# Side-chain preferences of a minibinder against a bacterial AAA ATPase

The site on this bacterial AAA ATPase is a largely helical surface where leucines lie among glutamates and other polar residues. A binder must cover the hydrocarbon while leaving nearby charges solvated or paired. All structures and binding outcomes here are computed, and none is measured.

Target sequence: MPAPLASQIEDVLPRTRDAYYKLVLAVGPARTGKTAMLTELADQHSWPRLNVNLCLSERLLELTHRQRATRVAGILDDMVRRENSEVVLLDNIELLFAEELAQDPLRLLQSLSRNRAIIAAWPGGFDGAYLTYAEPGHPEARRYQTPQAVIVKAGDIDQLEAQSLGEEII

Starting 70-residue binder: NNLTLSEKVKLLLKTLTPDQRMAVTNAMLDILLAGDDDKLIEKYVKESVRKNPGARDGILEMYRWWLEQQ

Predicted structure:
């Protein structure tokens, strides 16, 4: 399904120009078209798209287990800065939620978005007030009230158009 | 001078299909998520190879490089 989500992202991106955190989150579970949308935006605008799970893991595997949690933020910052772009697209961010890394994923994304726009695929939910990841009670569960980011729901397109989306989670 | 693990993995991934790259990526995530439990790491790598036979050589090559730096 092309790009009602990509169009929605393009429509809200200007709202980040004056925001403290220039952060847009495309929120939805697996198979809601987030990767396809980010790929389309990257192609249309020549914006860099990073697979965070891939890029971060190849850098973290160089480190001892003990060093990883303290280095995540710096490695992410370096990855994003090296793209030298006003907009960076972040896909596949699930590793940021890993209990072993002891990170606050929303805070990390907000930090990255101070000096350029970040559009990230958030693999969770949003109910109008709370941004979430994973089921309640899961060790990796996160729940953020009134998150400081522009939220676009991937599964909140017209019900007819949303029914055909689906990919397995990586 | 020898390449870092990250540099070796980046070169490996350039030679792989999208499905194979995904399989190698998932194997790396499994290693990270297993913490410092070497038995669990080995189990996850073996499972990744079994589930992704087309990516076997890539997964095992990444794992061998990782083991060499331990």
């Amino acid at each position: 399904m092309p790009a009602p989500l990509a169009s929605q992202i393009e429509d809200v991106l200007p709202r980040t120009r004056d925001a403290y955190y220039k952060l847009v989150l495309a929120v939805g579970p697996a198979r809601t078209g987030k990767t396809a949308m980010l790929t389309e935006l990257a192609d249309q605008h020549s914006w860099p798209r990073l697979n965070v799970n891939l890029c971060l893991s190849e850098r973290l595997l160089e480190l001892t287990h003990r060093q990883r949690a303290t280095r995540v933020a710096g490695i992410l910052d370096d990855m994003v800065r090296r793209e030298n772009s006003e907009v960076v697209l972040l896909d596949n961010i699930e590793l940021l939620f890993a209990e072993e890394l002891a990170q606050d994923p929303l805070r990390l994304l907000q930090s990255l978005s101070r000096n350029r726009a970040i559009i990230a695929a958030w693999p969770g939910g949003f109910d109008g007030a709370y941004l979430t990841y994973a089921e309640p009670g899961h060790p990796e569960a996160r729940r953020y009230q009134t998150p400081q980011a522009v939220i676009v729901k991937a599964g909140d397109i017209d019900q007819l158009e949303a029914q055909s989306l689906g990919e397995e989670i990586i | 001078n020898n390449l870092t693990l990250s540099e070796k993995v980046k070169l490996l991934l350039k030679t792989l299909t999208p499905d194979q790259r995904m399989a190698v990526t998932n194997a790396m995530l499994d290693i990270l998520l297993a913490g410092d439990d070497d038995k669990l790491i080995e189990k996850y790598v073996k499972e990744s190879v079994r589930k992704n036979p087309g990516a076997r050589d890539g997964i095992l090559e990444m794992y061998r490089w990782w083991l060499e730096q331990q």

Each candidate is compared with the parent, the best design so far. Mutations are always in the binder.

## 1. Leu29→Met and Leu32→Ile

In binder helix 2, Leu29 touches target Asn53 and Leu95, while Leu32 lies against target Ser57, Leu60, Leu61, Arg68 and Leu95. Together, Leu29→Met and Leu32→Ile are predicted to make the design bind far better, and both are carried forward.

Met29 keeps the same partners, Ile32 keeps all but Leu95, and binder Met28 gains target Ser57. The helix may seat more comfortably, but this candidate cannot apportion the credit.

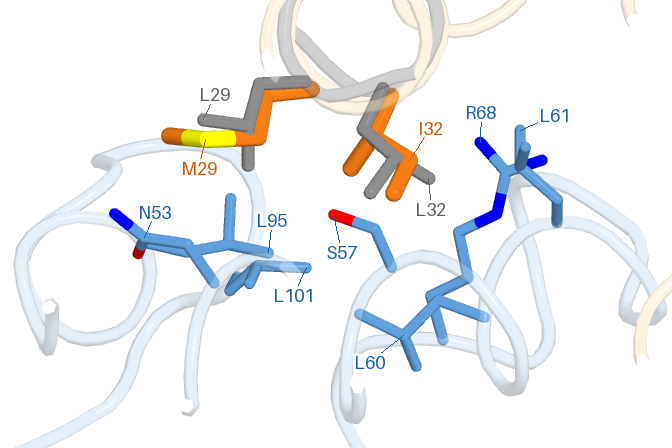
Leu29→Met and Leu32→Ile (old side chains gray, new orange) are shown with target residues in blue, including Asn53, Leu61 and Leu95. Only one of the repeated predictions is pictured each time, with dashes for its possible hydrogen bonds; the text counts only contacts that most of the models share.

## 2. Leu33→Ile

Leu33, in binder helix 2, rests against target Glu100. Leu33→Ile is computed to be favorable for binding and joins the parent. Ile33 only grazes target Ala98 and Glu100, so the benefit may come from removing an awkwardly placed leucine beside a carboxylate.

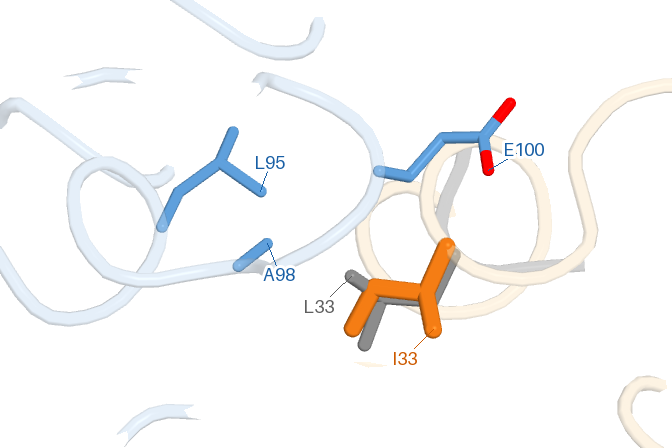
Leu33→Ile is shown with target Leu95, Ala98 and Glu100.

## 3. Asp36→Leu

Asp36, in a binder loop, contacts target His65. In the model, Asp36→Leu seems to diminish affinity sharply, and the parent stands. No reliable binding geometry emerges. A small polar residue may suit this loop and the neighboring histidine better than a hydrocarbon does.

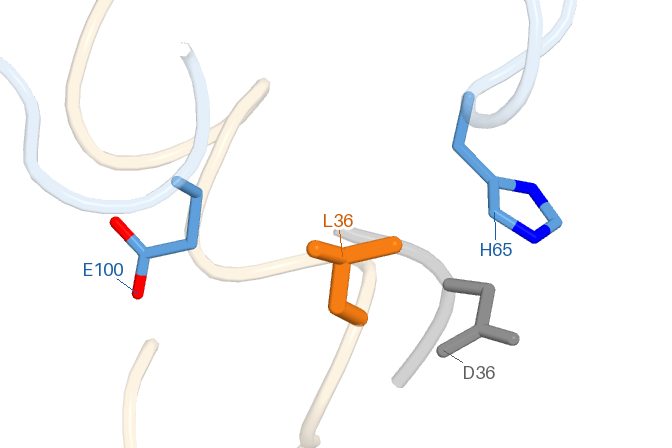
Asp36→Leu is shown with target His65 and Glu100.

## 4. Leu5→Phe

Leu5, in binder helix 1, touches target Leu61, and its backbone hydrogen-bonds to target Glu62. The binder with Leu5→Phe is expected to bind more avidly than the parent, which it replaces.

Phe5 lies against both Leu61 and Glu62, and binder Met29 gains target Glu94. The broad ring probably covers the leucine and the glutamate's methylene groups more fully.

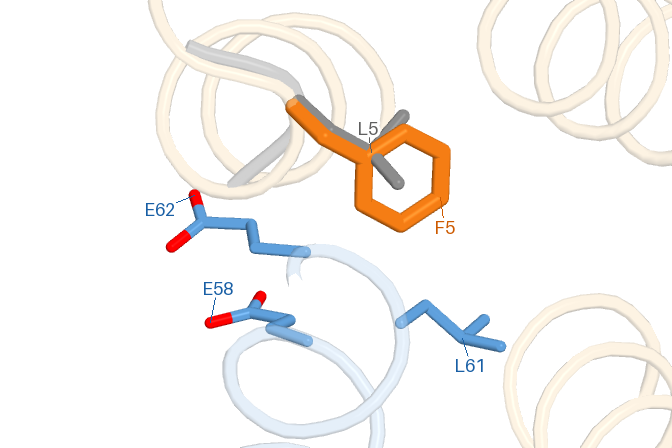
Leu5→Phe is shown with target Glu58, Leu61 and Glu62.

## 5. Ile32→Asp

Binder Ile32 now sits among target Ser57, Leu60, Leu61, Leu95 and Leu101. For mutant Ile32→Asp, predicted binding is greatly diminished, so isoleucine stays. The candidate cannot be placed on the target with confidence. Burying a carboxylate among leucines would likely strip away its water without compensation.

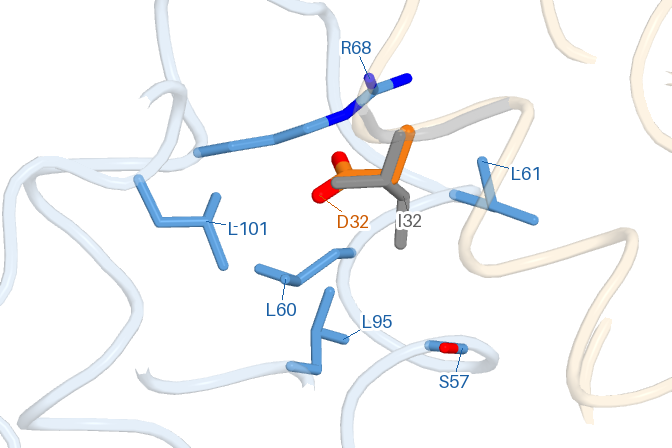
Ile32→Asp, laid onto the parent's pose, is shown with target residues including Leu60, Leu61, Leu95 and Leu101.

## 6. Phe5→Tyr

Binder Phe5 covers target Leu61 and Glu62. For the Phe5→Tyr variant, the modelled strength of binding shrinks, and phenylalanine is retained. Tyr5 has the same partners, so contacts do not explain the loss. Its hydroxyl may be costly to desolvate.

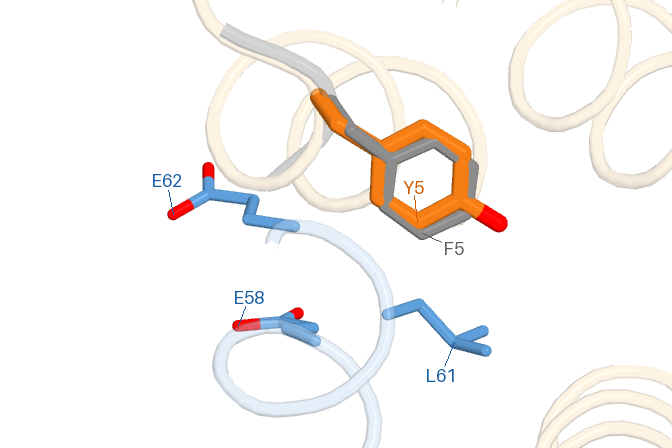
Phe5→Tyr is shown with target Glu58, Leu61 and Glu62.

## 7. Thr17→Ser

Thr17, in a binder loop, has no persistent target contact. With Thr17→Ser, the design is predicted to bind about the same, and the parent is kept. Serine also stays clear of the target, which presumably makes the missing methyl group unimportant.

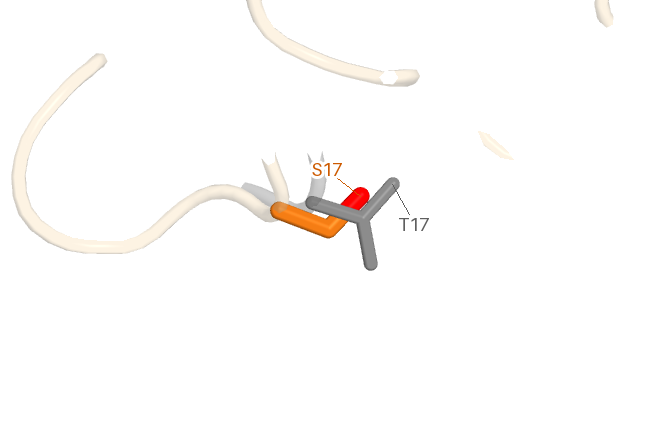
Thr17→Ser is shown with no target residue near enough to draw.

## 8. Ile33→Lys

Binder Ile33 only brushes target Ala98 and Glu100. Ile33→Lys is computed to be roughly neutral for binding and is not adopted. Lys33 contacts Ala98 and forms a salt bridge with target Glu140. Desolvating and ordering the flexible lysine may cost about as much as this ion pair returns.

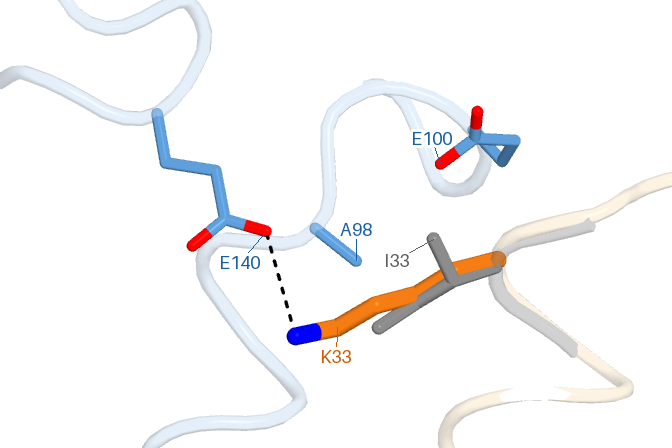
Ile33→Lys is shown with target Ala98, Glu100 and Glu140.

## 9. Met29→Leu

Binder Met29 reaches target Asn53, Glu94 and Leu95. The reversion Met29→Leu seems to diminish predicted affinity, so methionine remains.

Leu29 misses Glu94, and binder Met28 loses target Ser57. This isolates a contribution from methionine, whose longer, unbranched chain probably adapts better to this partly polar surface.

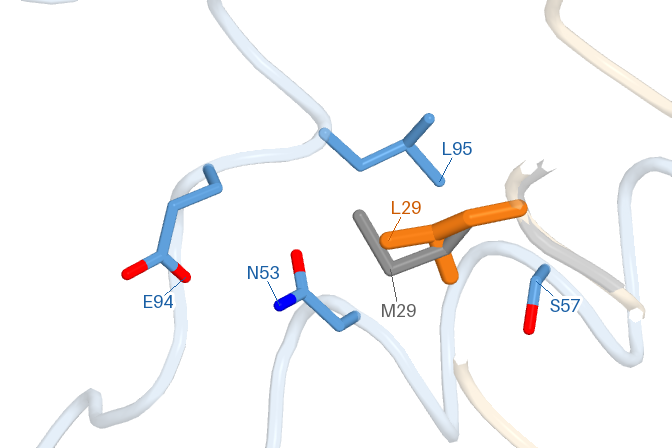
Met29→Leu is shown with target Asn53, Ser57, Glu94 and Leu95.

## 10. Trp66→Tyr

Trp66, in binder helix 4, leans on target Leu61. By prediction, the binder with Trp66→Tyr should bind about as avidly as the parent, which is retained. Tyr66 still meets Leu61, suggesting that a smaller ring suffices.

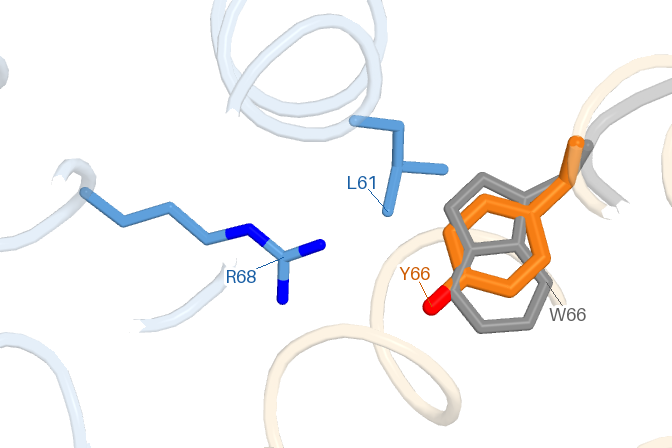
Trp66→Tyr is shown with target Leu61 and Arg68.

## 11. Val9→Arg

Val9, in binder helix 1, sits against target Glu58. For mutant Val9→Arg, computed binding is strongly diminished, and valine stays.

Arg9 keeps that contact and adds a salt bridge to Glu58. However, binder Lys10 loses its own packing and salt bridge there, and binder Thr4 loses its hydrogen bond to target Glu62. The bulky arginine apparently displaces an existing partner and disturbs the surrounding polar network.

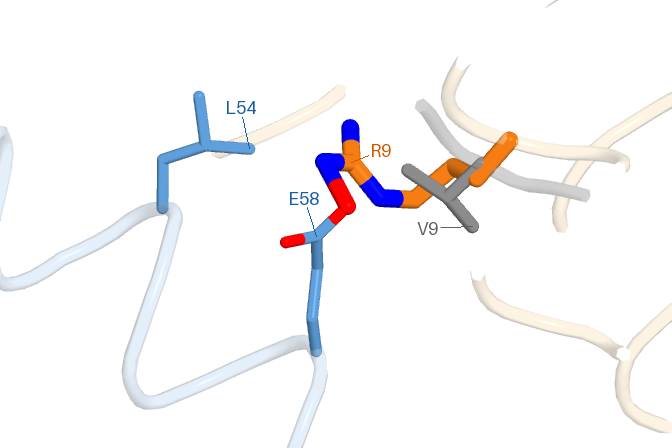
Val9→Arg is shown with target Leu54 and Glu58.

## 12. Met28→Phe

Met28, in binder helix 2, contacts target Ser57 and Leu61. For the Met28→Phe variant, the predicted strength of binding shrinks greatly, leaving the parent in place.

Phe28 additionally touches target Leu54 and Glu58, but the hydrogen bond from binder Thr4 to target Glu62 disappears. The rigid ring may wedge the partners out of alignment despite reaching more residues.

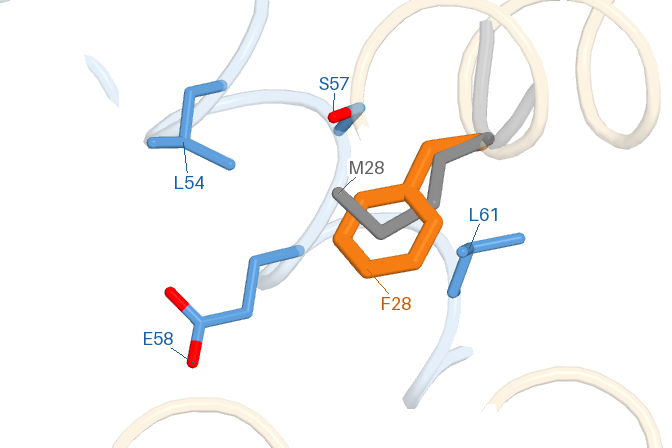
Met28→Phe is shown with target Leu54, Ser57, Glu58 and Leu61.

## 13. Phe5→Tyr and Asp36→Asn

Binder Phe5 meets target Leu61 and Glu62, and binder Asp36 meets target His65. Phe5→Tyr and Asp36→Asn together are predicted to make the design bind worse, and neither is kept.

Both new residues preserve these contacts. Tyrosine alone gives a similar loss, so asparagine may be tolerated, although it is not tested separately.

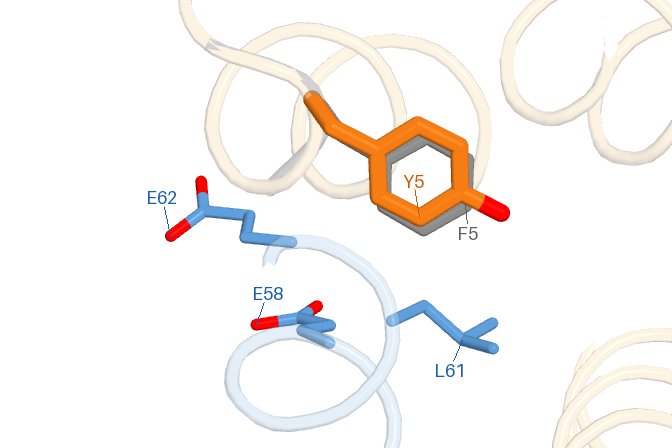
Phe5→Tyr is shown with target Glu58, Leu61 and Glu62.

## 14. Asn1→Met

Asn1, at the binder's amino terminus, makes no lasting target contact. Asn1→Met is modelled as essentially neutral for binding and is not carried forward. Methionine finds no stable partner either, so its added hydrophobic surface likely goes unused.

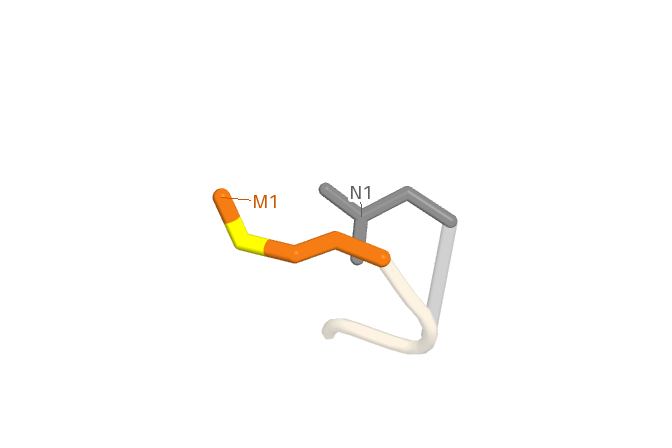
Asn1→Met is shown with no target residue near enough to draw.

## 15. Leu13→Met

Leu13, in binder helix 1, touches target Leu54. Leu13→Met seems to leave computed affinity intact, and the parent stands. Met13 keeps Leu54, while binder Phe5 gains contact with target Glu58 and a backbone hydrogen bond to target Glu62. These additions bring no evident benefit, and either nonpolar chain appears adequate.

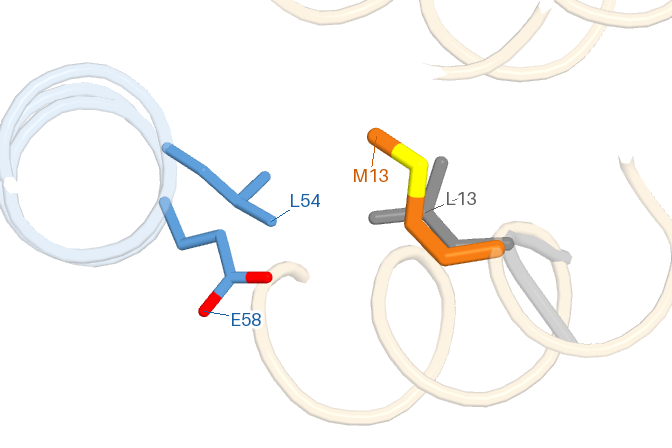
Leu13→Met is shown with target Leu54 and Glu58.

## 16. Trp66→Phe

Binder Trp66 rests on target Leu61. The binder with Trp66→Phe is expected to bind about as avidly as the parent, so tryptophan remains. Phe66 maintains the contact, as tyrosine does, implying that neither the indole's size nor its NH is needed.

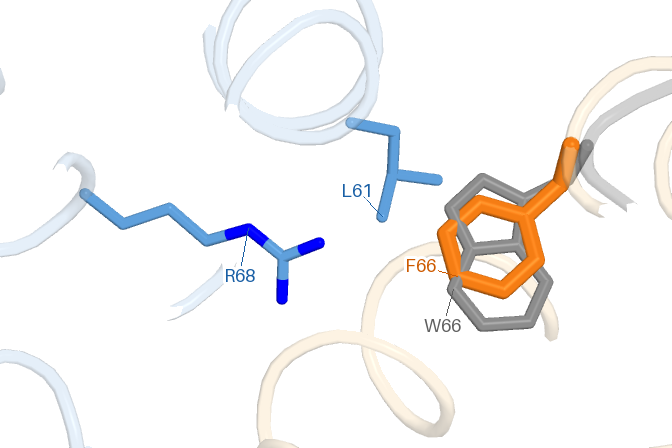
Trp66→Phe is shown with target Leu61 and Arg68.

## The resulting design and the target's preferences

The best design carries Leu5→Phe, Leu29→Met, Leu32→Ile and Leu33→Ile. It is predicted to bind far better than the start, with a confidently modelled interface.

Final sequence: NNLTFSEKVKLLLKTLTPDQRMAVTNAMMDIIIAGDDDKLIEKYVKESVRKNPGARDGILEMYRWWLEQQ

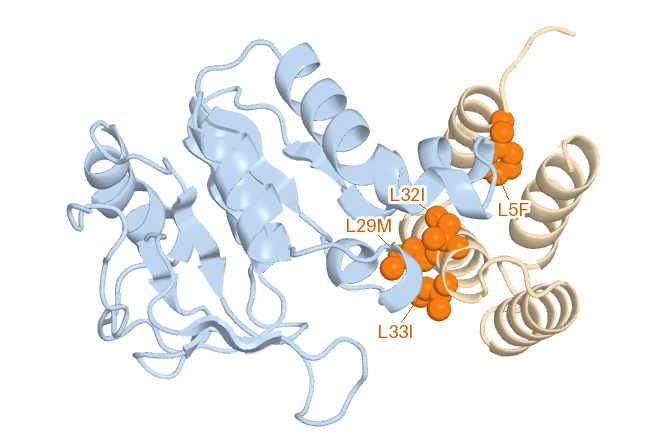
The final complex is shown with the target pale blue, the binder pale orange and side chains differing from the start as orange spheres.

The predictions favor a hydrophobic cover over target Leu61 and its neighbors, built from binder positions 5, 28, 29, 31, 32 and 66. They prefer phenylalanine to leucine or tyrosine at 5, flexible methionines at 28 and 29, and an aliphatic residue such as isoleucine at 32. Tryptophan, tyrosine or phenylalanine serves at 66, and leucine or methionine at 13, against target Leu54.

Around this core, they favor an intact polar rim. Binder Thr4 and Ser6 hydrogen-bond to target Glu62, while binder Lys10, beside a compact Val9, pairs with target Glu58. A small polar residue at 36 suits target His65, and isoleucine or lysine is acceptable at 33.

The predictions disfavor a carboxylate at 32, arginine at 9, phenylalanine at 28 and leucine at 33 or 36. They give no reward for an extra salt bridge or wider contact that comes at the expense of the existing network.